# Fitting a minibinder around a methionine on an AsnC family regulator

A methionine projects from a helix of our target, an AsnC family transcriptional regulator from Bacteroidota, into a cluster of aromatic side chains on an 85-residue minibinder. Beside it, the target offers a nonpolar patch and a strand with backbone groups available for hydrogen bonding.

Target sequence: MLKNLDETDFKIIRLLQKNAKSTIKELADQLNLSNTPVFDRIKRLEKKGVITGYTAKINRDAVGLNLMAFCTLTLKGHRAEYLEDFQREVNELIEVVECYHLTGTFDYLLKVLVRDMADYQEFITKKLTKLSNIGKVQSSFVLTELKNETTLPHNVV

Starting binder: SEERERELISKFFKIFWFLYKEAKKESKRKIVDLGSMTKEEMIERLTEKGGYDEKELREIFSEVKGSNFSDTMNKVVDLQMKLSQ

Predicted starting complex, target first:
């Protein structure tokens, strides 16, 4: 599957990551191709699961989500049912926009978006504490987002 | 009491919000290390810019023995977790 991507496929992916609202005609012009092969390639990339979706990038301050926090946490026990319970429960928390199972000292890393510290306190009180088998929690608040690159590295094979 | 602890924790989250907002605004102009800000530095900013009374702040901070912003904040989170469990 992945070995069947050619240079044109990667160019399409990069162009769409830069501007997903590009029309087939605009992409074709940039690639020196006609519309049909570009359309077919995009549909194939979507069907193969190489392109998994499209989304708008949002300015969080403009919508009042002014606090981004990273929570690292451990579980009290590591039996498979505990991990399954946690993963099911954390997926229901709307404030948690990313969750990663980690190797190392902490078991999970959560990216949390809320409006302010009062919201964060309420999130801890009403939601985070109710996750099954939760142990240590450490919070870090984001002061500056120095880099958040969504485009794939240029030399990805 | 439980009610007293809830009020203390809420006071800290208000303090953290003030310090965070000031640091975030300042970080647009220069590098800021809020996490390492000492207790004395936090009190100074809160009194000079936040309108807090120094004597009241020292009473609040005496309830949680944190060396800096990050340490204090996470100890308050620990208290909130224990109170809510």
């Amino acid at each position: 599957m992945l070995k069947n991507l050619d240079e044109t496929d990667f160019k399409i992916i990069r162009l769409l990551q830069k501007n997903a609202k590009s029309t087939i005609k605009e992409l074709a012009d940039q690639l020196n191709l006609s519309n049909t092969p570009v359309f077919d390639r995009i549909k194939r990339l979507e069907k193969k699961g190489v392109i998994t979706g499209y989304t708008a990038k949002i300015n969080r301050d403009a919508v009042g989500l002014n606090l981004m926090a990273f929570c690292t946490l451990t579980l009290k026990g590591h039996r498979a049912e505990y991990l399954e319970d946690f993963q099911r429960e954390v997926n229901e928390l709307i404030e948690v926009v990313e969750c990663y199972h980690l190797t190392g000292t902490f078991d999970y890393l959560l990216k949390v978006l809320v409006r302010d510290m009062a919201d964060y306190q309420e999130f801890i009180t009403k939601k985070l504490t109710k996750l099954s088998n939760i142990g240590k929690v450490q919070s870090s608040f984001v002061l500056t987002e120095l880099k958040n690159e969504t485009t794939l590295p240029h030399n990805v094979v | 009491s439980e009610e007293r602890e809830r009020e203390l924790i809420s006071k800290f989250f208000k303090i953290f919000w003030f310090l965070y907002k000031e640091a975030k605004k300042e970080s647009k102009r220069k590098i800021v290390d809020l996490g390492s800000m000492t207790k004395e530095e936090m009190i100074e900013r809160l009194t000079e810019k936040g309108g807090y009374d120094e004597k009241e702040l020292r009473e609040i901070f005496s309830e949680v023995k944190g060396s800096n912003f990050s340490d204090t904040m996470n100890k308050v989170v620990d208290l909130q977790m224990k109170l809510s469990q």

The binder's first helix surrounds that methionine, target Met117, with Phe13, Phe16, Trp17 and Tyr20, while its fourth helix lies across target Ile124 and the neighboring strand. All structures and binding outcomes here are computed predictions, untested by experiment.

Each round applies script-chosen substitutions to the working design, the best binder so far.

## Round 1

Together, p.Ser10Thr, p.Lys24Arg, p.Val77Ile and p.Ser84Ala score above the starting binder. Arg24 keeps the lysine's salt bridge to target Asp61 and hydrogen bond to the backbone of target Asn66. It also reaches target Leu143, though it nears the positive charge of target Arg60.

The others keep their partners: Thr10 bonds to target Gln121, Ile77 meets target Ile124, and Ala84 rests on target Thr125 and Thr129. Fuller packing may explain the gain, but no substitution can be singled out. All four enter the working design.

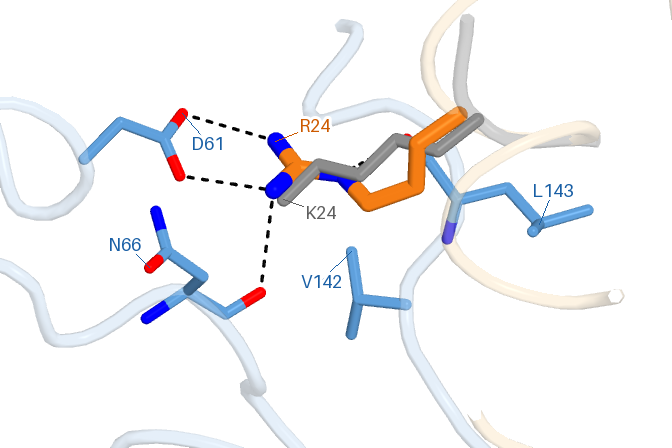
The p.Lys24Arg substitution, with the old side chain in gray, the new one in orange, and target Asp61, Asn66, Val142 and Leu143 in blue. Dashes in these pictures mark polar contacts in a single prediction; the text follows the consensus of the predictions, so the two can differ.

## Round 2

With p.Trp17Glu, p.Arg24Lys, p.Met81Leu and p.Ala84Asn, predicted affinity is lower. The restored lysine misses target Asp61 this time, and Glu17 bonds to the backbone of target Met117 while bringing negative charge near target Asp116. Leu81 adds contact with target Val137, and Asn84 hydrogen bonds to target Thr125 and Thr129. The lost salt bridge may outweigh these additions, and the set is dropped.

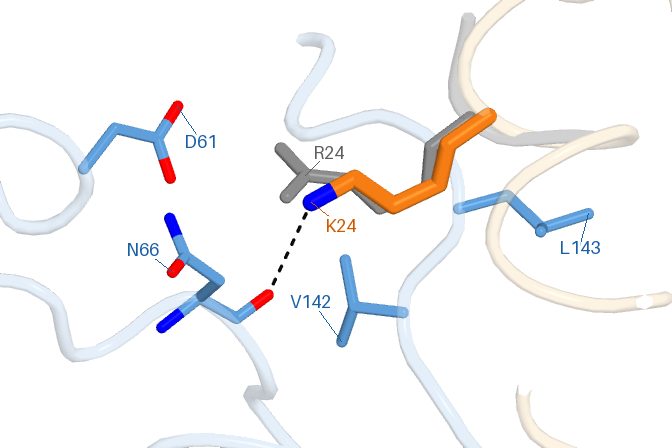
The p.Arg24Lys substitution beside target Asp61, Asn66 and Leu143.

## Round 3

The pair p.Asn74Gln and p.Gln85His scores below the working design. Gln74 retains the asparagine's backbone bond to target Ser139 and adds one to target Val137, while His85 only grazes target Thr129. Elsewhere, binder Phe69 loses its packing against target Phe141, as does binder Ala84 against target Thr125. Perhaps the fourth helix sits less snugly. Neither change is kept.

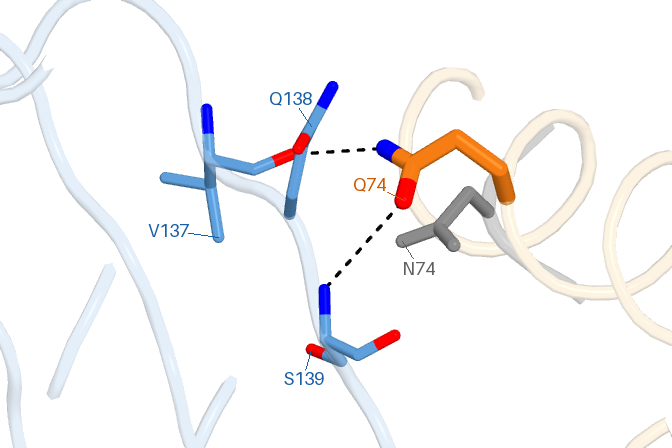
The p.Asn74Gln substitution alongside target Val137, Gln138 and Ser139.

## Round 4

After p.Tyr20Gln and p.Gln85Tyr, predicted affinity is far lower. The ring of binder Tyr20 spans target Leu67, Met117, Phe141, Val142 and Leu143. Glutamine preserves its hydrogen bond to the backbone of target Val142 but packs against only target Leu67 and Met117, suggesting that the bond cannot replace the ring's broad surface. Tyr85 merely brushes the target, and both changes are discarded.

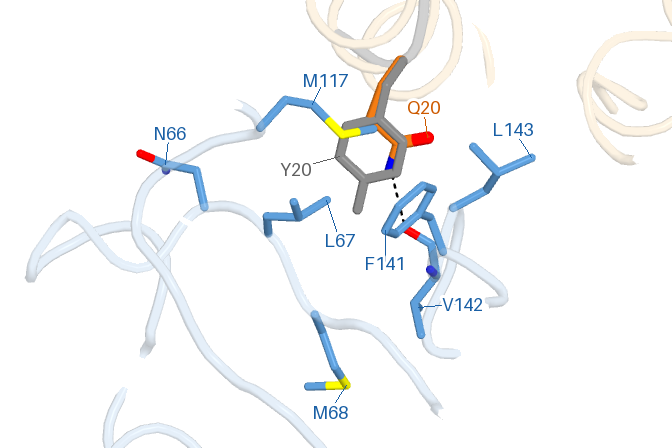
The p.Tyr20Gln substitution among target Leu67, Met117, Phe141, Val142 and Leu143.

## Round 5

Combining p.Phe13Leu with p.Phe16Asn puts the variant far below the working design. Both smaller side chains still touch target Met117, and Leu13 still meets target Gln121. However, that glutamine loses its hydrogen bonds to binder Thr10 and Gln80. The Phe13 ring may help organize this corner, though the pair leaves the cause open. Both phenylalanines stay.

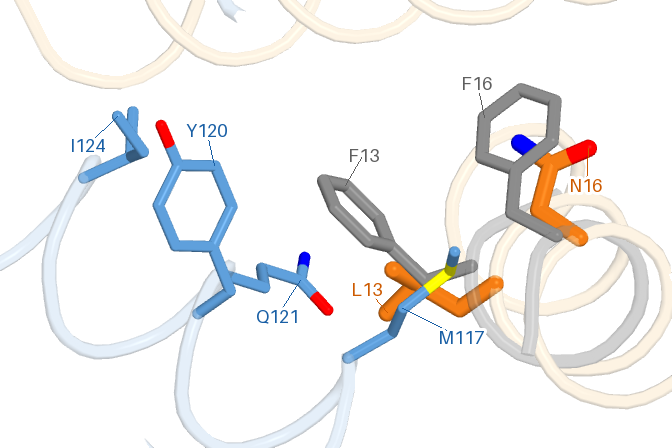
The p.Phe13Leu and p.Phe16Asn substitutions near target Met117, Tyr120, Gln121 and Ile124.

## Round 6

Next come p.Trp17Asn, p.Tyr20Val, p.Arg24Phe and p.Ala84Thr, and predicted affinity is much lower. Of the tyrosine's partners, Val20 retains only target Met117. Phe24 lies against target Leu67 and Leu143 but cannot make arginine's salt bridge or hydrogen bond. Asn17 gains a backbone bond to target Met117, while Thr84 loses target Thr125. The losses at positions 20 and 24 are the likeliest causes, and nothing carries forward.

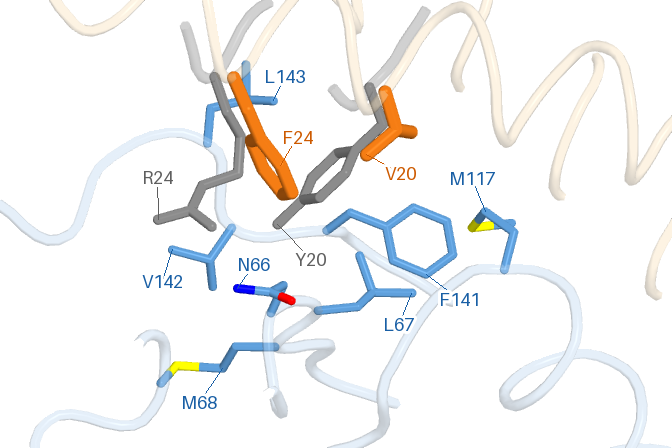
The p.Tyr20Val and p.Arg24Phe substitutions with target Asn66, Leu67, Met117, Phe141 and Leu143.

## Round 7

A variant carrying p.Phe16Ala and p.Trp17Asp scores above the working design and replaces it. Both positions still touch target Met117 without their rings. Asp17 also hydrogen bonds to that residue's backbone, despite sitting near the like charge of target Asp116.

The new bond or reduced crowding could be responsible. Glu17 and Asn17 make a similar bond in rounds 2 and 6, so any benefit it brings can apparently be outweighed.

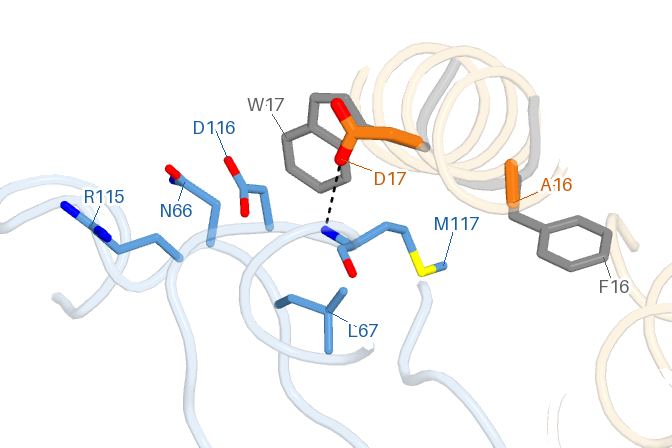
The p.Trp17Asp and p.Phe16Ala substitutions near target Leu67, Asp116 and Met117.

## Round 8

Introducing p.Thr10Ile and p.Phe69Leu sends predicted affinity far lower. Isoleucine lacks threonine's hydroxyl, so the hydrogen bond to target Gln121 disappears. Binder Phe69 by now only skims target Met117 and Phe141, and leucine makes no lasting contact. The missing bond is a plausible cause, although the ring could also support the binder's own fold. The working design stands.

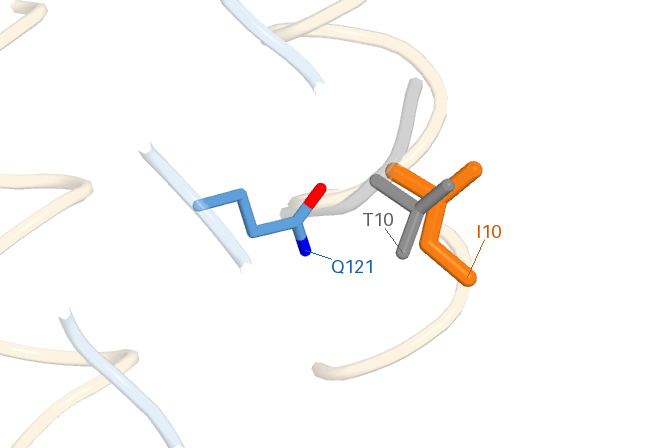
The p.Thr10Ile substitution opposite target Gln121.

## Round 9

With p.Ala16Lys and p.Ala84Gly, the binder scores below the working design. Lys16 makes only glancing contact with target Met117, and Gly84 lacks the methyl group that rested on target Thr125 and Thr129. Glycine also tends to loosen helices, which may add to the cost. Both alanines remain.

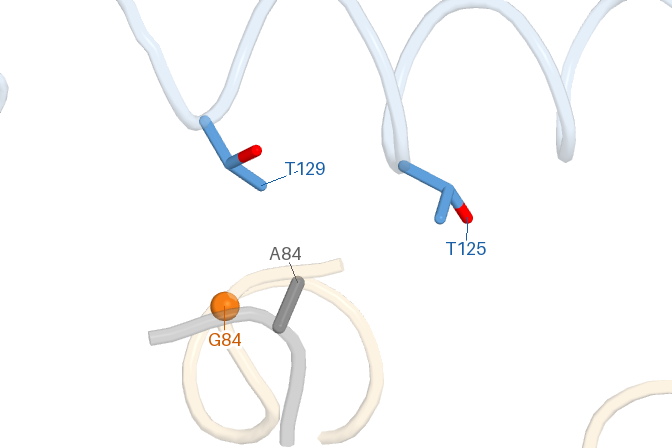
The p.Ala84Gly substitution beside target Thr125 and Thr129.

## Round 10

The substitutions p.Thr10Asn and p.Asp78Glu leave predicted affinity about level. Asn10 preserves the hydrogen bond to target Gln121, as serine and threonine do, supporting the idea that this position needs a polar group more than a particular shape. Glu78 gives up only a faint contact with target Val137. Neither is adopted.

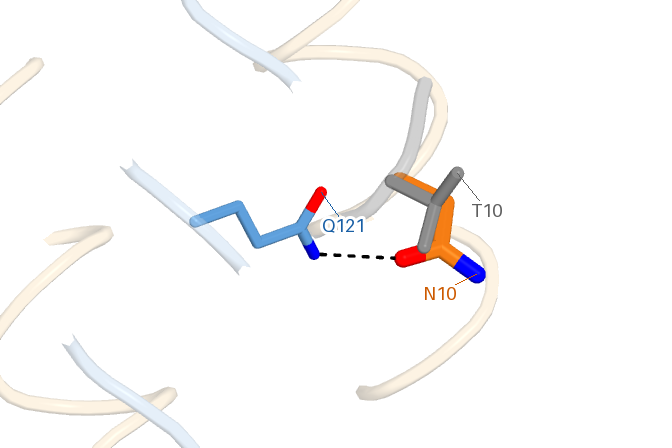
The p.Thr10Asn substitution facing target Gln121.

## Round 11

The set p.Phe13Met, p.Lys21Glu, p.Asn74Asp and p.Ile77Gln scores far below the working design. Asp74 bonds to target Gln138 but loses the backbone of target Ser139. Gln77 bonds to that serine while abandoning target Ile124. Met13 keeps the phenylalanine's partners, and Glu21 loses a marginal contact with target Asp116.

Polar groups are costly to pull out of water, so trading nonpolar packing for a hydrogen bond at position 77 may be part of the problem. The set is rejected.

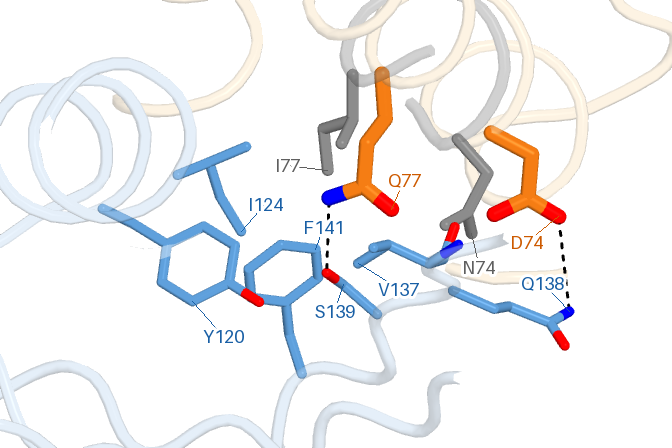
The p.Ile77Gln and p.Asn74Asp substitutions with target Ile124, Val137, Gln138 and Ser139.

## Round 12

Pairing p.Asn74Gln with p.Gln80Ala makes little difference to predicted affinity. Gln74 again adds a backbone bond to target Val137, while Ala80 gives up hydrogen bonds to target Gln121 and Thr125. The effects may be small or may cancel, and the working design is unchanged.

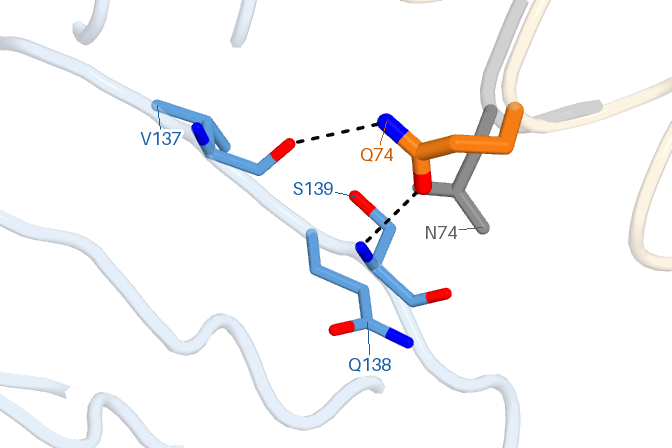
The p.Asn74Gln substitution next to target Val137, Gln138 and Ser139.

## Round 13

With p.Asp33Asn and p.Gln80Ala, predicted affinity is higher. Binder position 33 lies in a loop and has no lasting target contact in either form. Ala80 again sheds the glutamine's hydrogen bonds and hardly reaches target Ile124 and Thr125, while binder Met81 gains contact with target Leu128.

A smaller side chain might let the helix settle differently, but the contacts do not clearly explain the gain. Both substitutions join the working design.

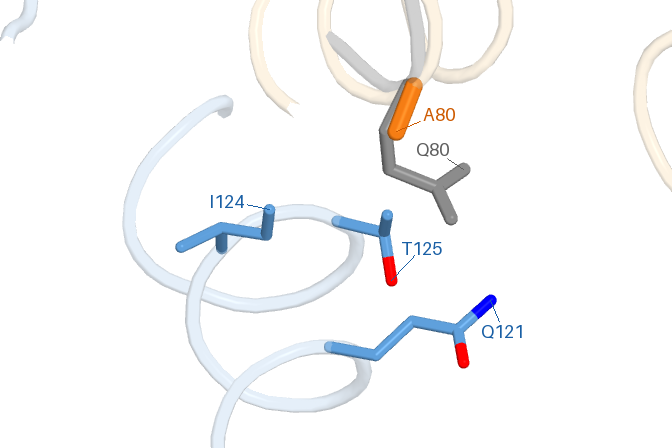
The p.Gln80Ala substitution near target Gln121, Ile124 and Thr125.

## Round 14

The combination of p.Ile9Val and p.Glu48Lys scores about even with the working design. Either side chain at position 9 just grazes target Gln121, and position 48 stays off the interface despite its charge reversal. Neither change is retained.

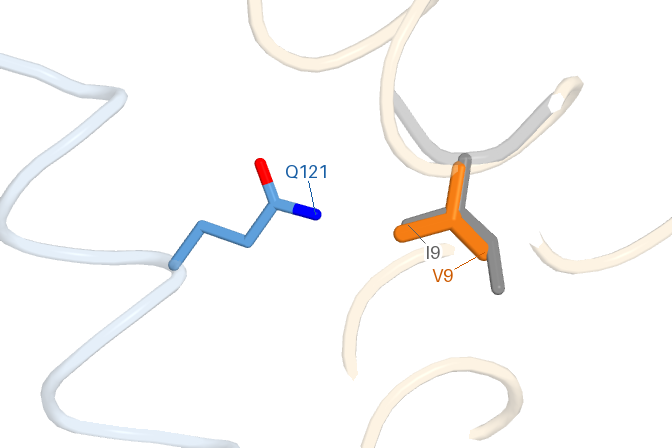
The p.Ile9Val substitution beside target Gln121.

## Round 15

After p.Val64Ile and p.Asp71Glu, predicted affinity is essentially unchanged. Both are conservative swaps at positions without persistent target contact, which probably explains the tie. The working design stays as it is.

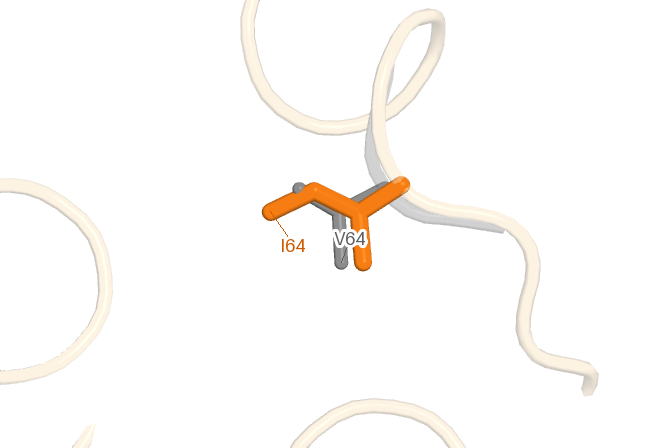
The p.Val64Ile substitution, with no target residue close enough to draw.

## Round 16

Making p.Ala16Gly and p.Tyr20Ala drops the binder far below the working design. Both positions now scarcely reach target Met117, and the tyrosine's broad packing and backbone bond to target Val142 are gone. Glycine may contribute, but this echoes rounds 4 and 6, where removing the same ring accompanies a large fall. Both changes are set aside.

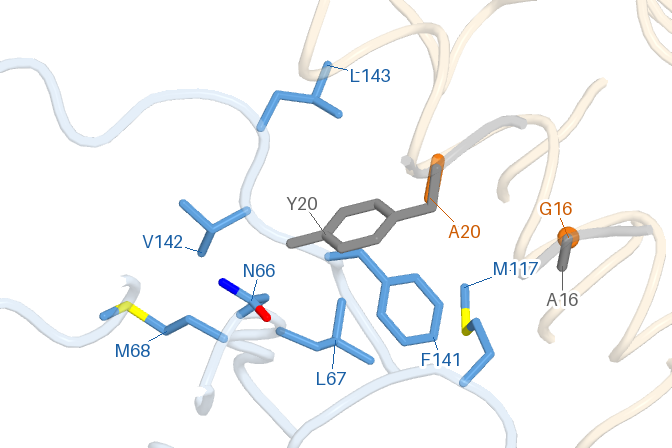
The p.Tyr20Ala and p.Ala16Gly substitutions among target Leu67, Met117, Phe141, Val142 and Leu143.

## Round 17

With p.Arg24Val, p.Leu34Phe, p.Phe69His and p.Ile77Val, predicted affinity is much lower. Val24 still touches target Leu143 but loses the links to target Asp61 and Asn66, and binder Asp17 loses its backbone bond to target Met117. Phe34 keeps target Leu143, Val77 keeps target Ile124, and His69 falls out of contact. Nonpolar packing seems unable to make up for the lost polar anchors, and the set is dropped.

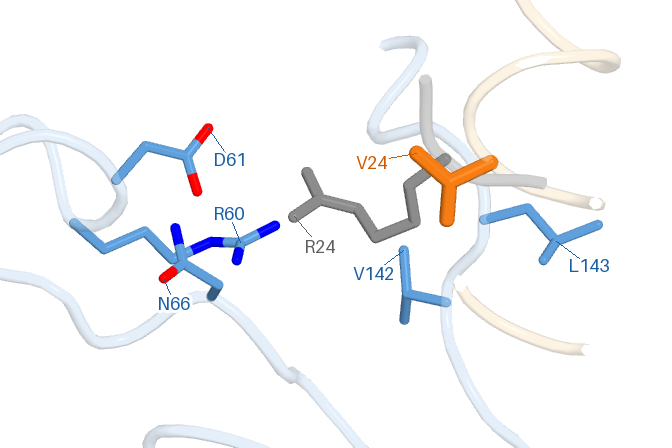
The p.Arg24Val substitution with target Arg60, Asp61, Asn66 and Leu143.

## The resulting design

The best design overall comes from round 13 and scores far above the start. It carries p.Ser10Thr, p.Phe16Ala, p.Trp17Asp, p.Lys24Arg, p.Asp33Asn, p.Val77Ile, p.Gln80Ala and p.Ser84Ala.

Final binder: SEERERELITKFFKIADFLYKEARKESKRKIVNLGSMTKEEMIERLTEKGGYDEKELREIFSEVKGSNFSDTMNKVIDLAMKLAQ

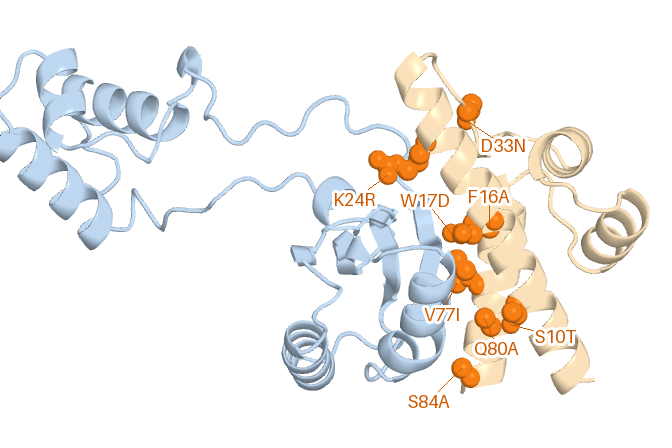
The whole final complex, with the target in pale blue, the binder in pale orange, and side chains that differ from the start as orange spheres.

## What this target wants

Every round changes several residues, so preferences at single positions are inferences. On the binder's first helix, the predictions most consistently favor Tyr20, which covers the nonpolar patch beside target Met117 and bonds to the backbone of target Val142. They also favor Phe13 against target Met117 and Gln121, a small hydrogen-bonding residue at position 10, and Arg24 reaching target Asp61 and Asn66. Positions 16 and 17 need no rings, as alanine and aspartate together score higher.

On the fourth helix, the predictions favor Asn74 against the target strand, nonpolar Ile77 and Met81 over target Ile124 and Leu128, and compact alanines at 80 and 84.

They disfavor shrinking Tyr20, putting nonpolar residues at 10 or 24, making position 77 polar, and placing glycine in the contacting helices. An added hydrogen bond is no guarantee of higher predicted affinity, especially when packing or a salt bridge is lost with it.